# Substitutions in a minibinder against a Nocardioides LuxR family regulator

The target is a LuxR family transcriptional regulator from Nocardioides, or possibly one domain of it.

Target sequence: MSSNGVASLAPSLVNSPAGSPGFGEVQPPGVTVADTDLVLLSCLADGATLHEVARRLHISHRTASRRLSEICASLGVSRPIQAVAWAARRGLI

Starting binder sequence: MESEREEMIRVRRILLRMLRRKLRRKGLSDREAEEIIARFINAFRKYASKGQEEEFYDEVGEFFDF

In silico complex, binder last:
């Protein structure tokens, strides 16, 4: 039911090019993810399936899927590969 | 600009490694996998260096699980 608040995250291409949008970029800058989320992203970067990630992290597939969705949401991206690219670009994985 | 280029090389390397593992899991022959990898490399060069991330994912996103 929350229909507003997210609109404030709309890209402002006119205001500032800080952290210019590009491959592996997210907005806003300064976003952080938990260390356990970095482990999840690292597993994906190794080519693990989400099932393999779940096994390695000792969590259910449903939980792994939910965490991945939450990571994407906090980064403002819609595809898991974008989250991996972000972490790779920042040297976090 | 140079720092950005180095970052993109790292991104390409990691995504390519990810892609290779996913293709091997699908049971594709090395030749079939190499054809898809060449398409990835070409799309990355064509779109990622120009900031056309959406076009890149439209072209090759289907080869990545999520």
């Amino acid at each position: 039911m929350s229909s507003n608040g997210v609109a404030s995250l709309a890209p402002s291409l006119v205001n500032s090019p800080a952290g210019s949008p590009g491959f592996g970029e997210v907005q806003p800058p300064g976003v952080t993810v938990a260390d356990t989320d970095l482990v999840l992203l690292s597993c994906l970067a190794d080519g693990a399936t989400l099932h393999e990630v779940a096994r390695r992290l000792h969590i259910s597939h449903r939980t792994a899927s939910r965490r991945l969705s939450e990571i994407c949401a906090s980064l403002g991206v819609s595809r898991p590969i974008q989250a991996v690219a972000w972490a790779a670009r920042r040297g976090l994985i | 600009m140079e720092s950005e280029r180095e970052e993109m090389i790292r991104v390409r390397r990691i995504l390519l490694r990810m892609l290779r593992r996913k293709l091997r899991r699908k049971g594709l022959s090395d030749r079939e996998a190499e054809e898809i990898i060449a398409r990835f490399i070409n799309a990355f060069r064509k779109y990622a260096s120009k900031g056309q991330e959406e076009e890149f994912y439209d072209e090759v996103g289907e080869f990545f699980d999520f």

All structures and binding outcomes here come from calculation, and none has been measured.

## Around target F23 and R89

The first design makes E53->V + D58->S in helix 3 of the starting binder, our initial parent. E53 rests against target F23, and D58 forms a salt bridge with target R79. The pair is predicted to be tolerated, and the parent stays. V53 touches target F23 and Q82, S58 has no lasting partner, and binder Y57 loses target F23 and Q82. The D58 bridge seems dispensable, perhaps because binder E54 also pairs with that arginine.

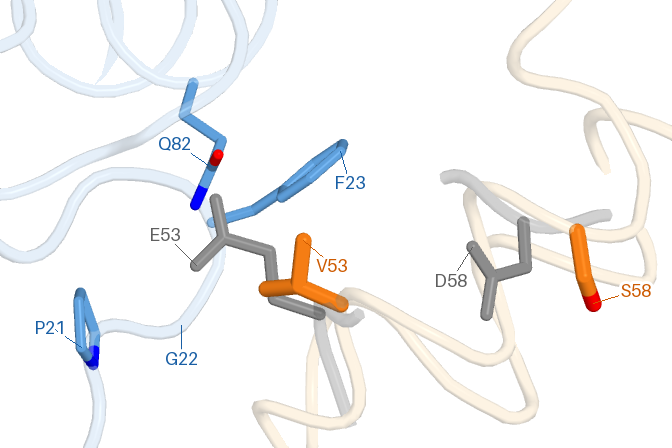
E53->V + D58->S near target F23 and Q82, with the old binder overlaid on the new pose, old side chains gray, new ones orange and target residues blue. Here and below, any dashes link polar atoms that lie close in one sampled model; the text goes by what most predictions agree on, which may be fewer bonds.

In E7->R + F56->A, the helix 1 glutamate being replaced pairs with target R89, while the helix 3 phenylalanine lies against target F23. Predicted affinity falls. R7 puts a positive charge beside target R89, A56 makes no stable contact, and binder V11 and L15 also lose target F23. Charge repulsion and the missing ring could each contribute.

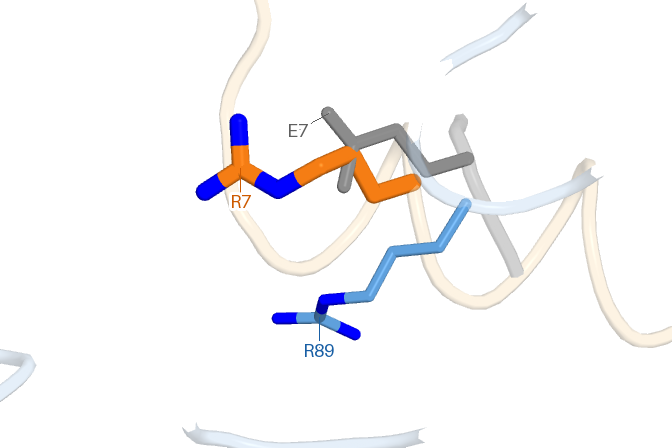
Binder E7->R beside target R89.

I14->V + L15->F changes neighbors in helix 1, where I14 touches target A88 and L15 meets target F23 and I81. Predicted affinity is about the same, so neither is kept. V14 reaches target A45 as well as A88, and F15 sits against target I81 and A85. Binder M8, V11 and F44 lose target F23, so gains and losses may cancel.

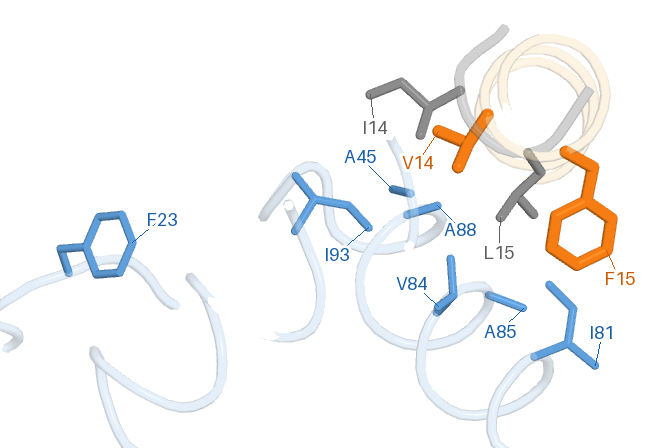
Binder I14->V + L15->F among target F23, A45, I81, A85 and A88.

E4->R + I14->V repeats the shortening beside target A88 and reverses the charge of E4, a helix 1 salt bridge partner of target R89. The calculation shows no real preference, and the parent stands. V14 still touches the alanine, while R4 lies near the like-charged arginine. The E4 bridge probably matters little, as is common near a flexible helix end.

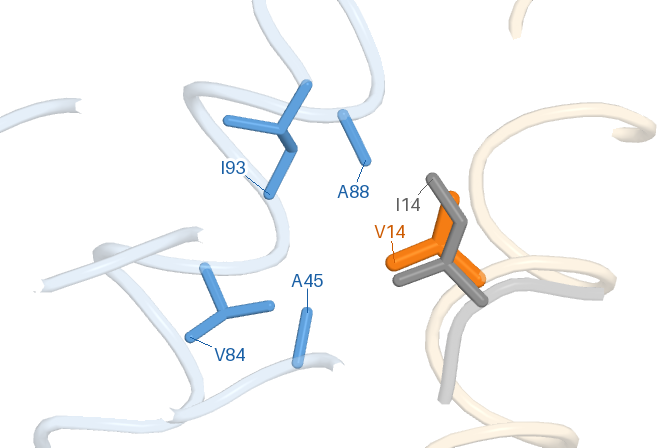
Binder I14->V with target A45, V84, A88 and I93.

Next comes E7->Q + G61->Q. E7 is salt-bridged to target R89, whereas G61 in helix 3 has no regular target contact. This design is predicted to be advantageous and becomes the parent. Q7 lies along target R89 and hydrogen-bonds to it, and Q61 does the same with target R79. Glutamine can accept a hydrogen bond from arginine, and replacing glycine may also steady the helix, but the gain cannot be assigned to either substitution alone.

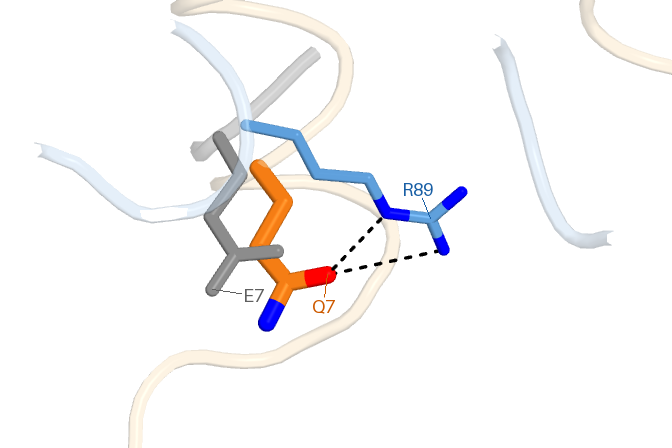
Binder E7->Q next to target R89.

## The surface around target I81 and A88

On this parent, L15->F + K22->G alters helix 1 residues that touch target I81 and G47, respectively. The combination is predicted to be tolerated but is not carried forward. F15 spreads across target I81, V84 and A85, while G22 loses contact and binder R25 gives up its bridge to target E52. Better nonpolar coverage may offset a looser helix end.

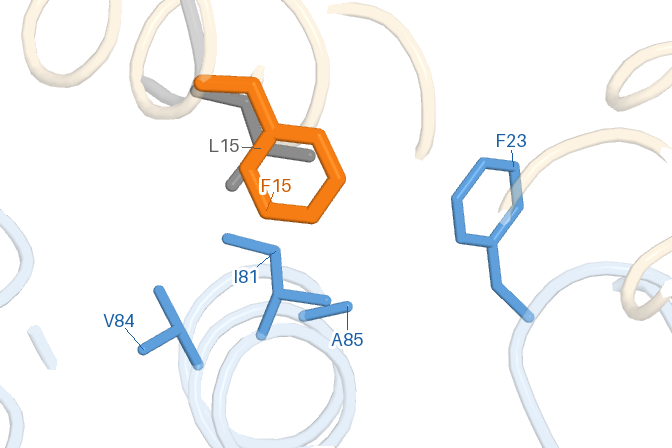
Binder L15->F with target F23, I81, V84 and A85.

L15->F + Y57->F again enlarges the leucine at target I81, and removes the hydroxyl from a helix 3 tyrosine nestled among target F23, R79, I81 and Q82. The calculation disfavors it. F57 keeps those neighbors and F15 touches target F23, I81 and A85, though the bridge from binder R25 to target E52 goes again. Since L15->F is tolerated in the earlier pairs, suspicion falls on the lost hydroxyl, but the contacts at position 57 do not explain why.

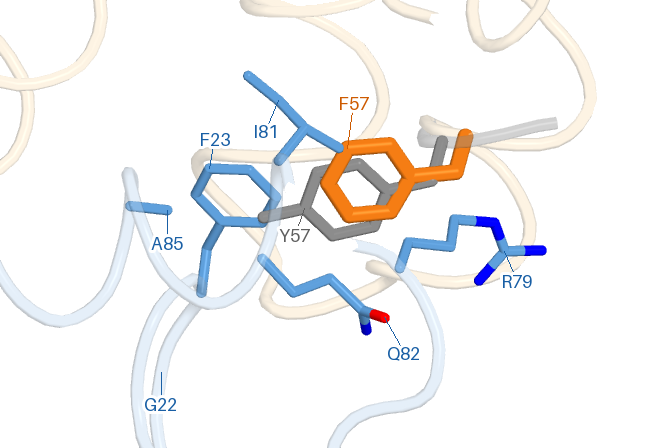
Binder Y57->F among target F23, R79, I81 and Q82.

R10->D + E53->M replaces side chains that engage the target's main chain. R10, in helix 1, hydrogen-bonds to the backbone of target A88 and R89 and touches G91; E53 contacts target G22 and bonds to the F23 backbone. The pair is predicted to be damaging. D10 only grazes target A88, and M53 finds no steady partner. Aspartate is short and cannot donate hydrogen bonds to carbonyls as arginine does, which is a plausible cause, although M53 may share the blame.

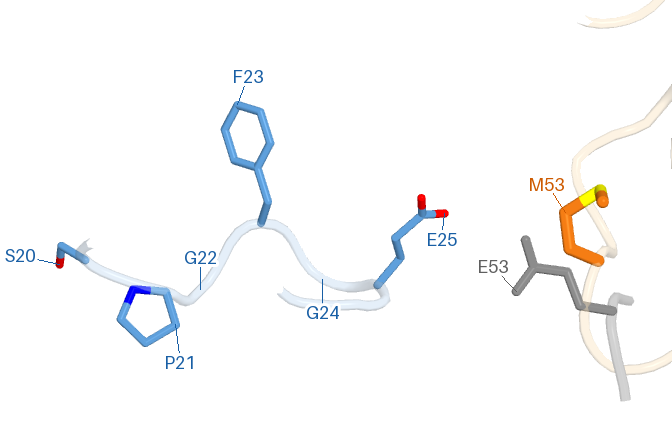
Binder E53->M beside the target stretch from S20 to E25.

With M8->I + E54->Q, the residues exchanged are a helix 1 methionine against target F23 and a helix 3 glutamate bridged to target R79. Predicted affinity holds level, leaving the parent in place. I8 touches target F23 and R89, while Q54 scarcely reaches target R79. As with binder D58, this acid appears expendable when its neighbor remains.

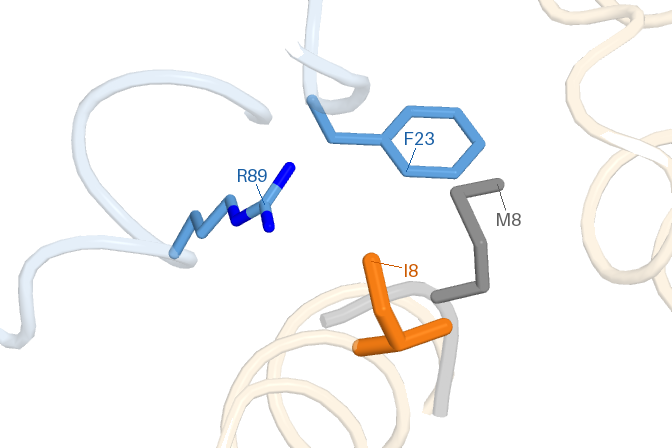
Binder M8->I with target F23 and R89.

V11->W + M18->F puts aromatic rings on helix 1, where V11 sits against target A85, A88 and R89 and M18 against target L44 and A45. Predicted affinity falls sharply. W11 extends to target I81 and V84, and F18 trades target L44 for I81. Meanwhile, binder Q7 loses its hydrogen bond to target R89, and binder R10 its bond to target A88. The added bulk probably keeps the helix from seating closely.

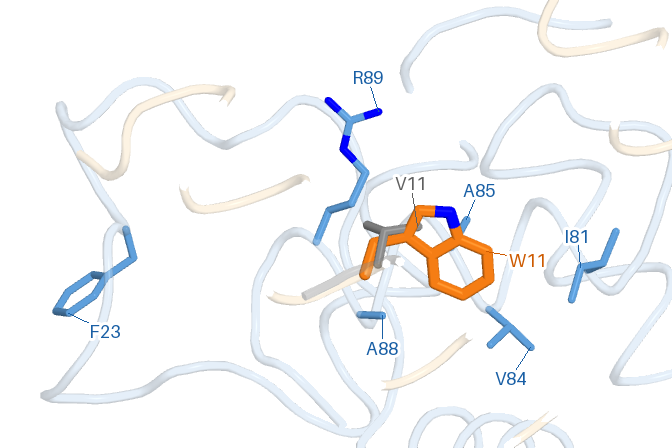
Binder V11->W among target I81, V84, A85, A88 and R89.

## From the target's G47 loop across to R89

In R25->K + V60->I, the helix 1 arginine bonds to the backbone of target G47 and pairs with target E52, while the helix 3 valine just brushes target I81. The substitutions are predicted to be tolerated, and the parent is retained. K25 preserves both polar interactions, and I60 has no persistent contact. In this setting, lysine seems able to stand in for arginine.

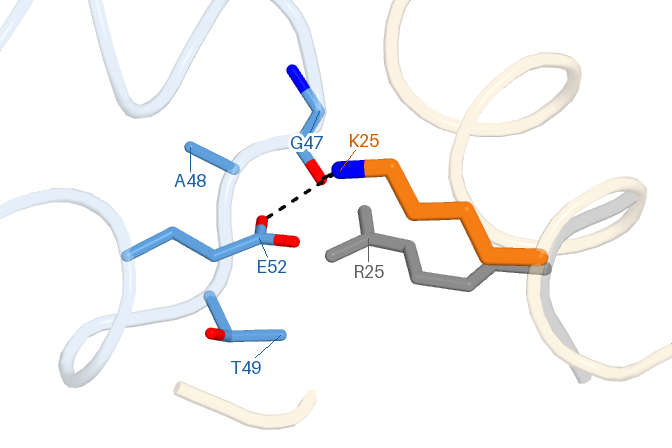
Binder R25->K near target G47, A48, T49 and E52.

I14->W + Y57->I enlarges a residue that touches target A88 and I93, and shrinks the one lying among target F23, R79, I81 and Q82. This design is strongly disfavored by the calculation. The binder shifts, with W14 bonding to the target A45 backbone and spreading over I81, V84, A85 and A88, and I57 touching only target I81 and A85. Binder Q7 and R10 again lose hydrogen bonds. Either the new bulk or the missing ring could displace the binder, and the tryptophan's broad contact does not compensate.

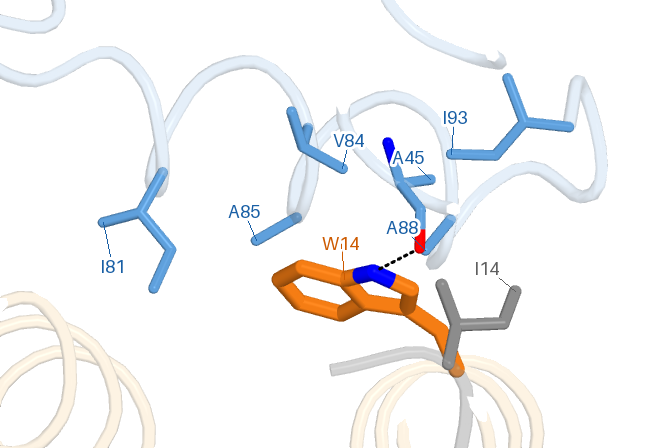
Binder I14->W with target A45, I81, V84, A85, A88 and I93.

E4->L + F56->I replaces a salt bridge partner of target R89 and a ring resting on target F23. Here predicted affinity falls. The pose moves, L4 hardly meets the arginine, and I56 has no stable target contact. Because even a charge reversal at position 4 is tolerated, and both designs lacking F56 fare worse, the phenylalanine is the likelier cause. It may also support the binder's own fold.

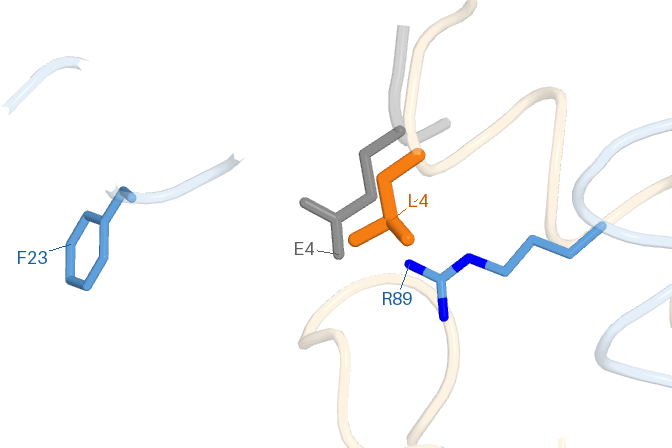
Binder E4->L with target F23 and R89.

R10->L + R21->Y exchanges helix 1 arginines: R10 bonds to the backbone of target A88 and R89, and R21 pairs with target D46. The result is predicted to be damaging. L10 makes only glancing contact with target A88, and Y21 lies against target D46 without the salt bridge. Both replacements of R10 remove its backbone bonds and accompany a decline, which suggests those bonds matter, though neither is tested alone.

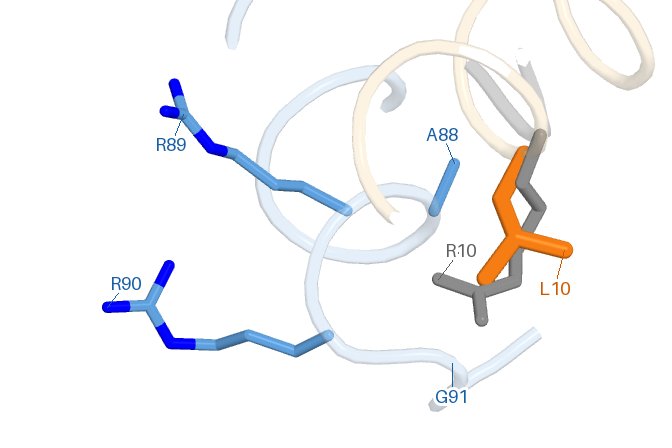
Binder R10->L beside target A88, R89, R90 and G91.

## The binder's ends and the rim near target T49

M1->K + F66->N changes the binder's terminal residues, neither of which has a settled target contact in the parent. Predicted affinity rises, and this design becomes the parent. K1 still has no steady partner, and N66 only skims target T49. The pose shifts, and binder M8, A48 and E53 no longer lie against target F23. These contacts do not explain the gain; more polar ends may favor a different seating.

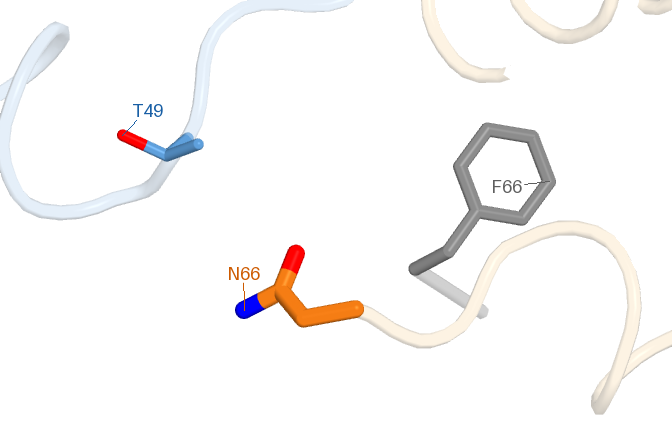
Binder F66->N near target T49.

In that parent, L15 lightly touches target I81, V84 and A85, and R25 holds the target G47 backbone and E52. The design L15->F + R25->K is disfavored by the calculation. F15 makes fuller contact with the same patch, and K25 keeps the salt bridge but loses the backbone bond. Binder V11 also leaves target A88. Each substitution has been tolerated in another pairing, so their combination or the parent's altered pose may be responsible.

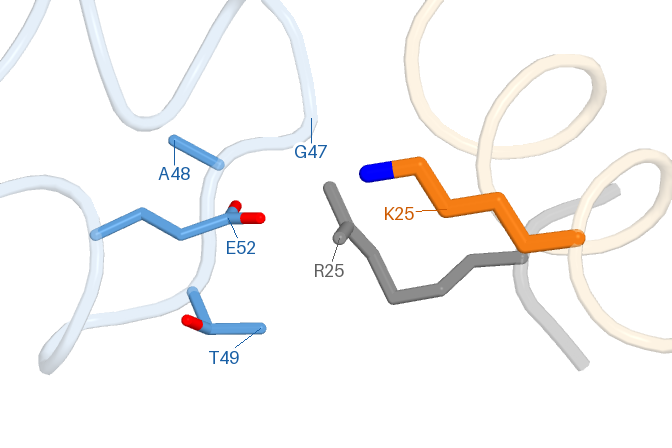
Binder R25->K with target G47, T49 and E52.

## The interface as a whole

The best design carries M1->K + E7->Q + G61->Q + F66->N. Its predicted binding is far better than that of the starting binder, and its interface is modelled with confidence.

Final binder sequence: KESEREQMIRVRRILLRMLRRKLRRKGLSDREAEEIIARFINAFRKYASKGQEEEFYDEVQEFFDN

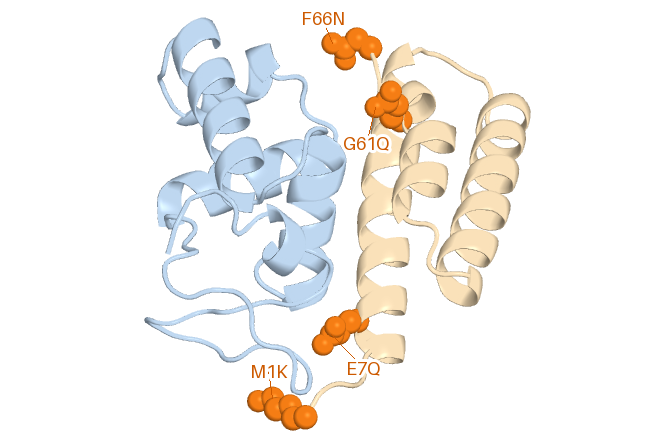
The final complex, with the target pale blue, the binder pale orange and side chains that differ from the start as orange spheres.

The predictions favor a helix 1 with modest nonpolar side chains at its center: V11 against target A85, A88 and R89, I14 against target A88 and I93, and M18 against target L44 and A45. Long polar side chains flank them. At one end, binder Q7 hydrogen-bonds to target R89, and binder R10 to the target backbone there. At the other, binder R17 and R21 pair with target D46, and binder R25 engages target G47 and E52.

On helix 3, the favored arrangement keeps tyrosine at 57 against target R79, I81 and Q82, with binder F64 also covering that isoleucine. Binder E54, D58 and Q61 surround target R79, although either acid seems replaceable. Polar terminal residues are favored as a pair, and contact with target F23 does not appear essential.

The calculations argue against crowding the center of helix 1 with tryptophan at 11 or 14, removing the hydrogen-bond donor at 10, or replacing binder F56 or Y57, though each warning rests on paired substitutions. Phenylalanine at 15 brings no predicted gain in any pairing tried. Extra nonpolar contact is not favored when it costs the surrounding hydrogen bonds.